Biochemist: The target is a thioesterase from Actinomycetes: MLEPFRVTIDIRTDDLDLNGHVRGPAYLAYADHARWECVWAAGVDPLALKAGNLGPVNLETTIRFRRELRARARIDVLTRFVWEPGKVSRVDQEFVAPDGAVVAEVESVSGLLDLESRRLVPEPGRYWRKYASRPEVLGLP

The starting antibody Fv, numbered sequentially along each chain, is: VH: QVQLVQSGAEVKKPGASVKVSCKAFGYDFTIFMIHWVRQAPGQGLEWVGWISARNGNTNYAQKFQGRVTMTRDTSISTAYMELSRLRSDDTAVYYCAREGLRVLFFAIWGQGTMVTVSS VL: DIQMTQSPSSVSASVGDRVTIACRASESIYKSLNWYQQRPGKAPQLLIYAASNLQSGVPSRFSGSGSGTDFTLTINSLQPEDFATYYCQQALFSPYTFGGGTKLEIK

Structural biologist: Every structure and effect here is a computed prediction, with no binding measurements behind it.

Biochemist: The first round changes L to F at heavy position 101, L to D at light 92 and F to Y at light 93. What happens?

Structural biologist: Heavy L101 lies against target E3 and makes a backbone hydrogen bond to target R6. Light L92 touches target A73 and P98, and light F93 target R72 and A73. The predicted effect is strongly negative. No reliable pose emerges to explain why.

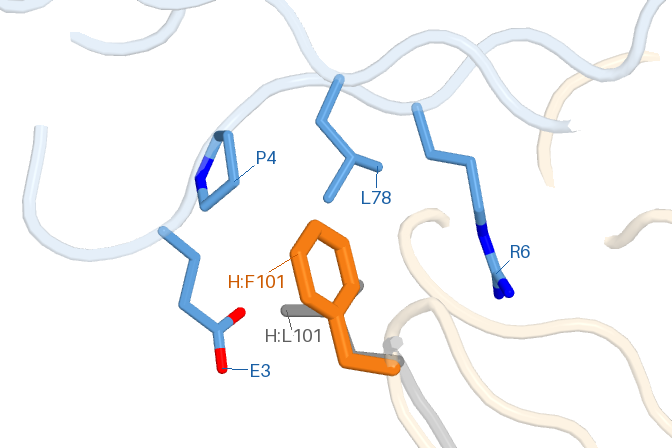
L to F at heavy 101, overlaid on the earlier pose, with the old side chain gray, the new orange, and target E3, P4, R6 and L78 blue. Throughout, dashed lines are the polar contacts of just the one model drawn; some don't hold up in repeat predictions, and the text doesn't count them.

Biochemist: What about T to W at heavy 30, V to Y at heavy 103, L to Y at heavy 104 and A to L at light 91?

Structural biologist: Heavy V103 rests on target D99, while heavy L104 grips target P98 through packing and a backbone hydrogen bond. Heavy T30 grazes target R134, and light A91 target P98. Here the predicted effect is negative, and the pose uncertain. Every replacement is larger, so crowding is plausible.

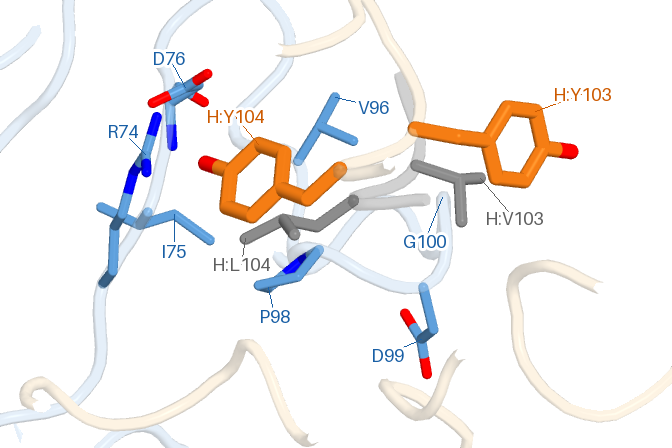
L to Y at heavy 104 and V to Y at heavy 103, near target R74, P98 and D99.

Biochemist: And M to N at heavy position 33 alone?

Structural biologist: The methionine brushes target R6 and T8. Replacing it has a large negative predicted effect, with no dependable pose. Such faint contacts don't explain that.

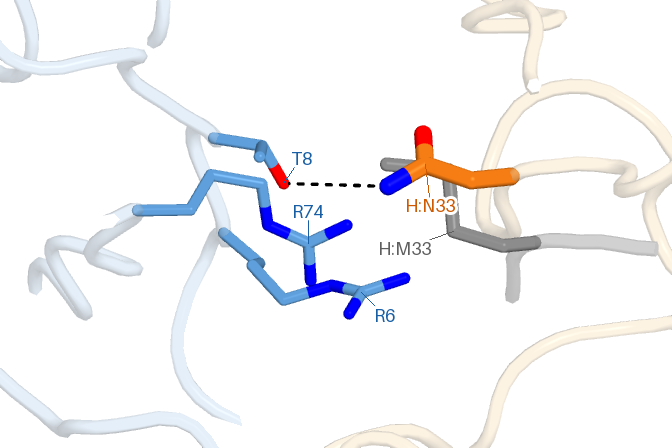
M to N at heavy 33, with target R6, T8 and R74.

Biochemist: Next come V to S at heavy 103, L to W at heavy 104, Y to Q at light 30 and L to W at light 92.

Structural biologist: In order, the originals touch target D99, P98, R67, and both A73 and P98. The predicted effect is sharply negative, leaving the placement unresolved. The tryptophans may be too bulky around target P98, though no change is isolated.

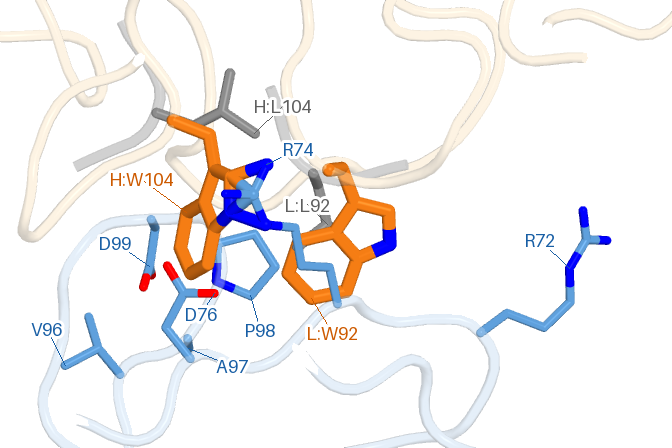
L to W at both heavy 104 and light 92, beside target R72, R74 and P98.

Biochemist: How does L to E at light position 92 fare?

Structural biologist: That leucine sits against target A73 and P98. The prediction is a strongly negative effect, without a trustworthy pose. In this setting, a charge may give up nonpolar packing without compensation.

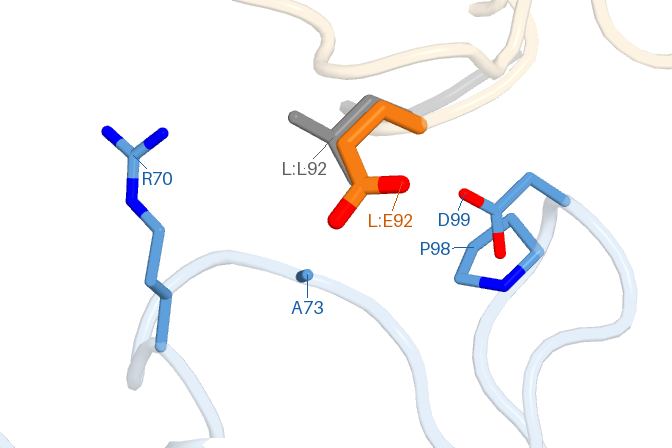
L to E at light 92, overlaid on the earlier pose near target A73 and P98.

Biochemist: Suppose the heavy chain takes M to N at 33, R to Y at 54 and E to D at 99, with Y to F at light 96?

Structural biologist: Heavy R54 leans on target F5 and forms a salt bridge with target E37, while heavy E99 pairs with target R6 and R74. Heavy M33 skims target R6 and T8, and light Y96 target R74. The predicted effect is heavily negative, so the starting design remains the current lead. With no clear pose, disrupted salt bridges are only a guess.

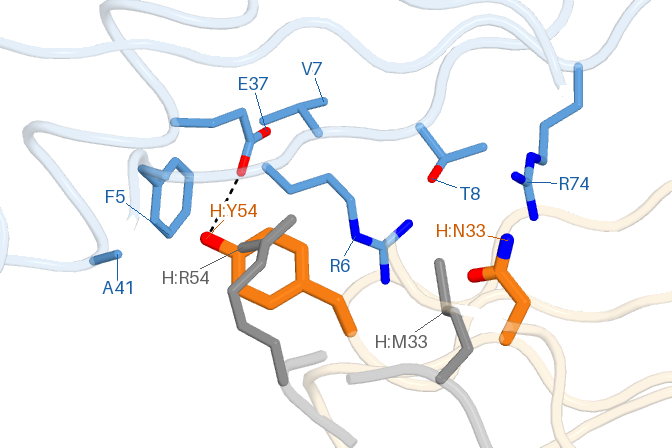
R to Y at heavy 54 and M to N at heavy 33, with target F5, T8 and E37.

Biochemist: What does S to Y at light position 94 do?

Structural biologist: The serine has no consistent target contact. The predicted effect is strongly positive, making this the current lead. The tyrosine hydrogen-bonds to target D10, lies against D10 and R74, and pairs backbones with target R72. Heavy W50 now meets target T8 and heavy N59 hydrogen-bonds to target D10, although light A50 leaves target D99. The ring probably fills space that serine cannot reach.

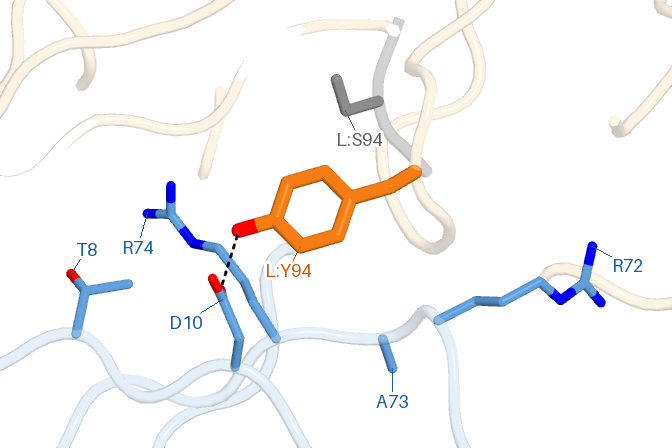
S to Y at light 94, with target D10, R72 and R74.

Biochemist: Building on that, what about F to Y at light position 93?

Structural biologist: The phenylalanine contacts target R70, R72 and A73. Adding the hydroxyl has a large negative predicted effect. Only the A73 contact survives, suggesting that the more polar ring sits differently here.

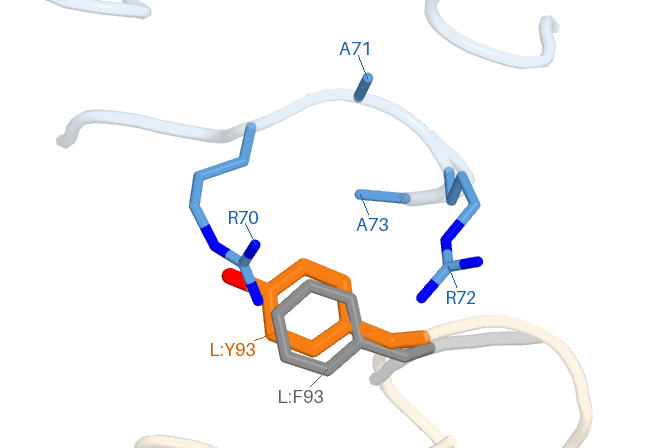
F to Y at light 93, beside target R70 through A73.

Biochemist: The next round changes the light chain: A to V at 91, L to E at 92 and F to Y at 93.

Structural biologist: In the current lead, light A91 grazes target P98, light L92 rests against it, and light F93 covers target R70, R72 and A73. The predicted effect is positive, and all three carry forward.

Light V91 nestles against target P98, light E92 forms a salt bridge with target R67 and a backbone hydrogen bond with R74, and light Y93 touches target R70 and A73. Light K31 and A50 engage target D99. The hydrogen bonds to target D10 disappear, as does light E27's salt bridge to target R72. Two of these changes were unfavorable alone, so their value seemingly depends on neighboring residues.

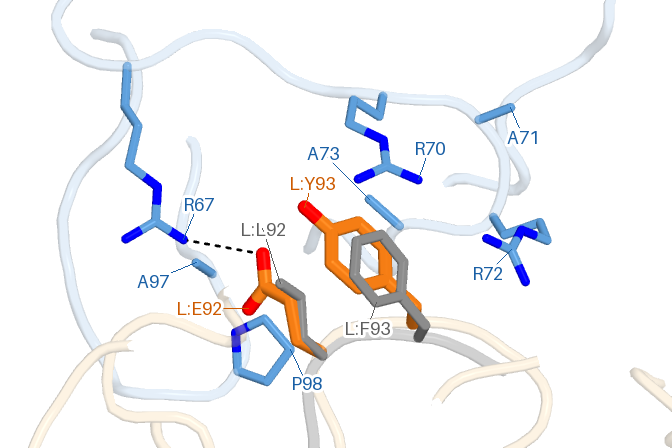
L to E at light 92 and F to Y at light 93, with target R67, R70, A73 and P98.

Biochemist: And G to S at heavy 100, L to F at heavy 101 and Y to T at light 94?

Structural biologist: Both heavy residues make backbone hydrogen bonds to target R6, with L101 also touching target E3. Light Y94 lies along target R72 to R74. The predicted effect is steeply negative. Heavy F101 now contacts target R66, heavy S100 brushes it, and light T94 grazes target D99. The antibody appears to shift, perhaps through losing anchors on both chains.

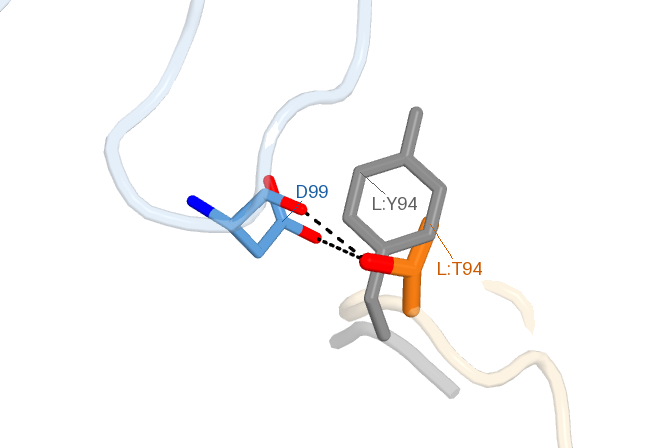
Y to T at light 94 near target D99, with the old binder overlaid on the new pose.

Biochemist: What follows from M to N at heavy 33, R to N at heavy 54, L to K at heavy 101 and Y to I at light 96?

Structural biologist: Heavy M33 now rests on target T8, heavy R54 engages target F5 and E37, and heavy L101 target E3 and R6. Light Y96 skims target R74. Together the changes have a positive predicted effect and enter the current lead.

Heavy N33 hydrogen-bonds to target T8, and heavy K101 keeps the backbone bond to target R6. Heavy N54 retains only glancing contacts, and light I96 nothing steady. Heavy D28 gains a salt bridge to target R134, and heavy R102 a hydrogen bond to target G100's backbone. These polar links may outweigh the losses, but no single change earns the credit, and heavy N33 was unfavorable in the starting design.

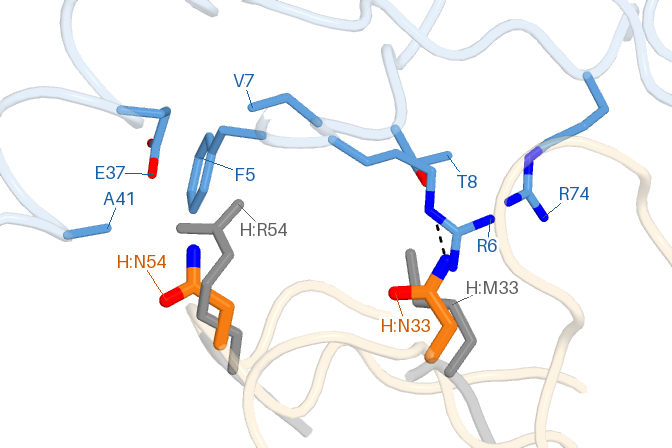
R to N at heavy 54 and M to N at heavy 33, near target F5, T8 and E37.

Biochemist: Now take N to T at heavy 33, W to S at heavy 50, A to N at light 50 and V to L at light 91.

Structural biologist: Heavy N33 and W50 hold target T8, while light A50 meets target D99 and light V91 target P98. The predicted effect comes out strongly negative. Both light positions keep their packing, and N50 adds a hydrogen bond to target D99's backbone. However, heavy T33 scarcely reaches the target and heavy S50 loses steady contact, so releasing T8 is the likely cost.

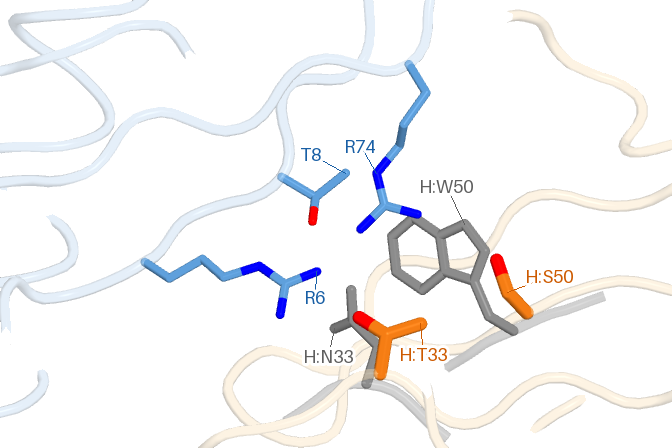
N to T at heavy 33 and W to S at heavy 50, with target R6, T8 and R74.

Biochemist: How about E to Y at light position 27?

Structural biologist: The glutamate just reaches target R70. The predicted effect is essentially neutral, and the current lead stays. Tyrosine lies against R70 and hydrogen-bonds to it, but those contacts apparently add little.

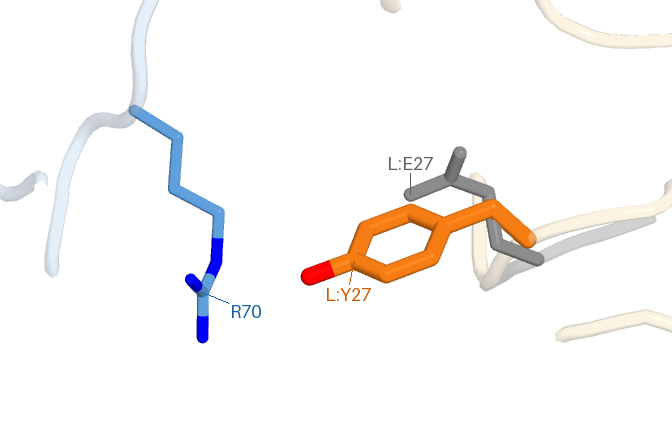
E to Y at light 27, beside target R70.

Biochemist: What of K to D at heavy 101, V to Q at heavy 103, K to N at light 31 and S to K at light 32?

Structural biologist: Heavy K101 has the backbone bond to target R6, and the other three converge on target D99. A strongly negative effect is predicted, with no settled pose. Disturbing the fit around D99 could be responsible.

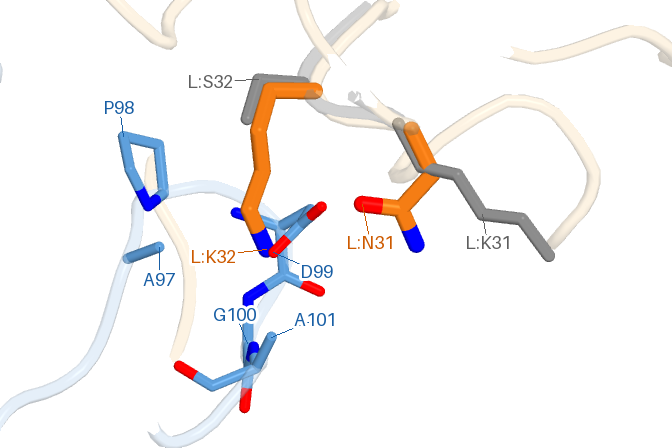
S to K at light 32 and K to N at light 31, overlaid on the earlier pose near target P98, D99 and G100.

Biochemist: And D to E at heavy position 28?

Structural biologist: The aspartate forms a salt bridge with target R134. The predicted effect is about neutral, so the change isn't kept. Glutamate only brushes R134, suggesting that this bridge is dispensable.

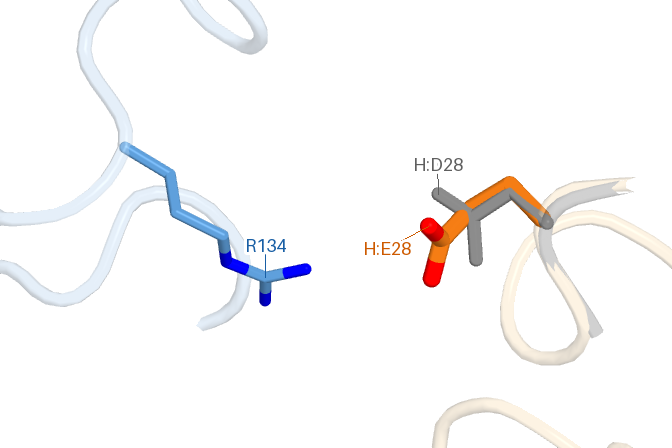
D to E at heavy 28, beside target R134.

Biochemist: Which design ranks highest overall?

Structural biologist: The current lead, predicted to be far better than the start. It carries heavy N33, N54 and K101 with light V91, E92, Y93, Y94 and I96: VH: QVQLVQSGAEVKKPGASVKVSCKAFGYDFTIFNIHWVRQAPGQGLEWVGWISANNGNTNYAQKFQGRVTMTRDTSISTAYMELSRLRSDDTAVYYCAREGKRVLFFAIWGQGTMVTVSS VL: DIQMTQSPSSVSASVGDRVTIACRASESIYKSLNWYQQRPGKAPQLLIYAASNLQSGVPSRFSGSGSGTDFTLTINSLQPEDFATYYCQQVEYYPITFGGGTKLEIK

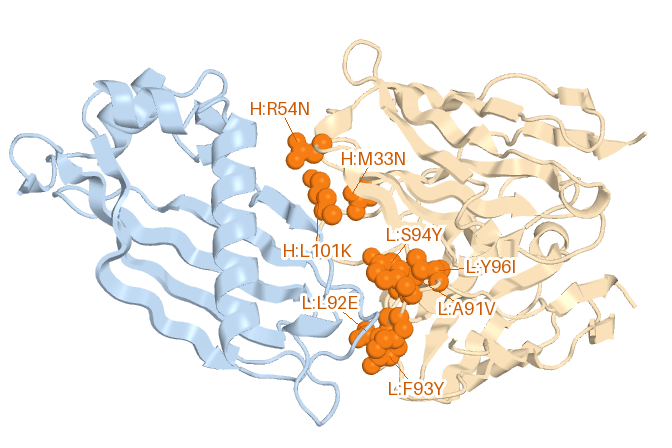
The final complex, with the target pale blue, the binder pale orange and side chains differing from the start as orange spheres.

Biochemist: So what does this target want from a binder?

Structural biologist: The predictions most clearly favor tyrosine at light 94, against target R72 and R74. Alongside it, they favor a compact nonpolar residue at light 91 for target P98 and an acid at light 92 for target R67, as a set with light Y93.

On the heavy chain, the favored design pairs acidic E99 with target R6 and R74, and basic R102 with target E94. Heavy 100 and 101 make backbone bonds to target R6, while an amide at heavy 33 and an aromatic ring at heavy 50 hold target T8. Aliphatic heavy V103 and L104, with light K31, S32 and A50, surround target P98 and D99.

The predictions argue against introducing heavy N33, light E92 or light Y93 in isolation. More tentatively, since those changes came in groups, they disfavor removing heavy W50 or crowding target P98 and D99 with large aromatics.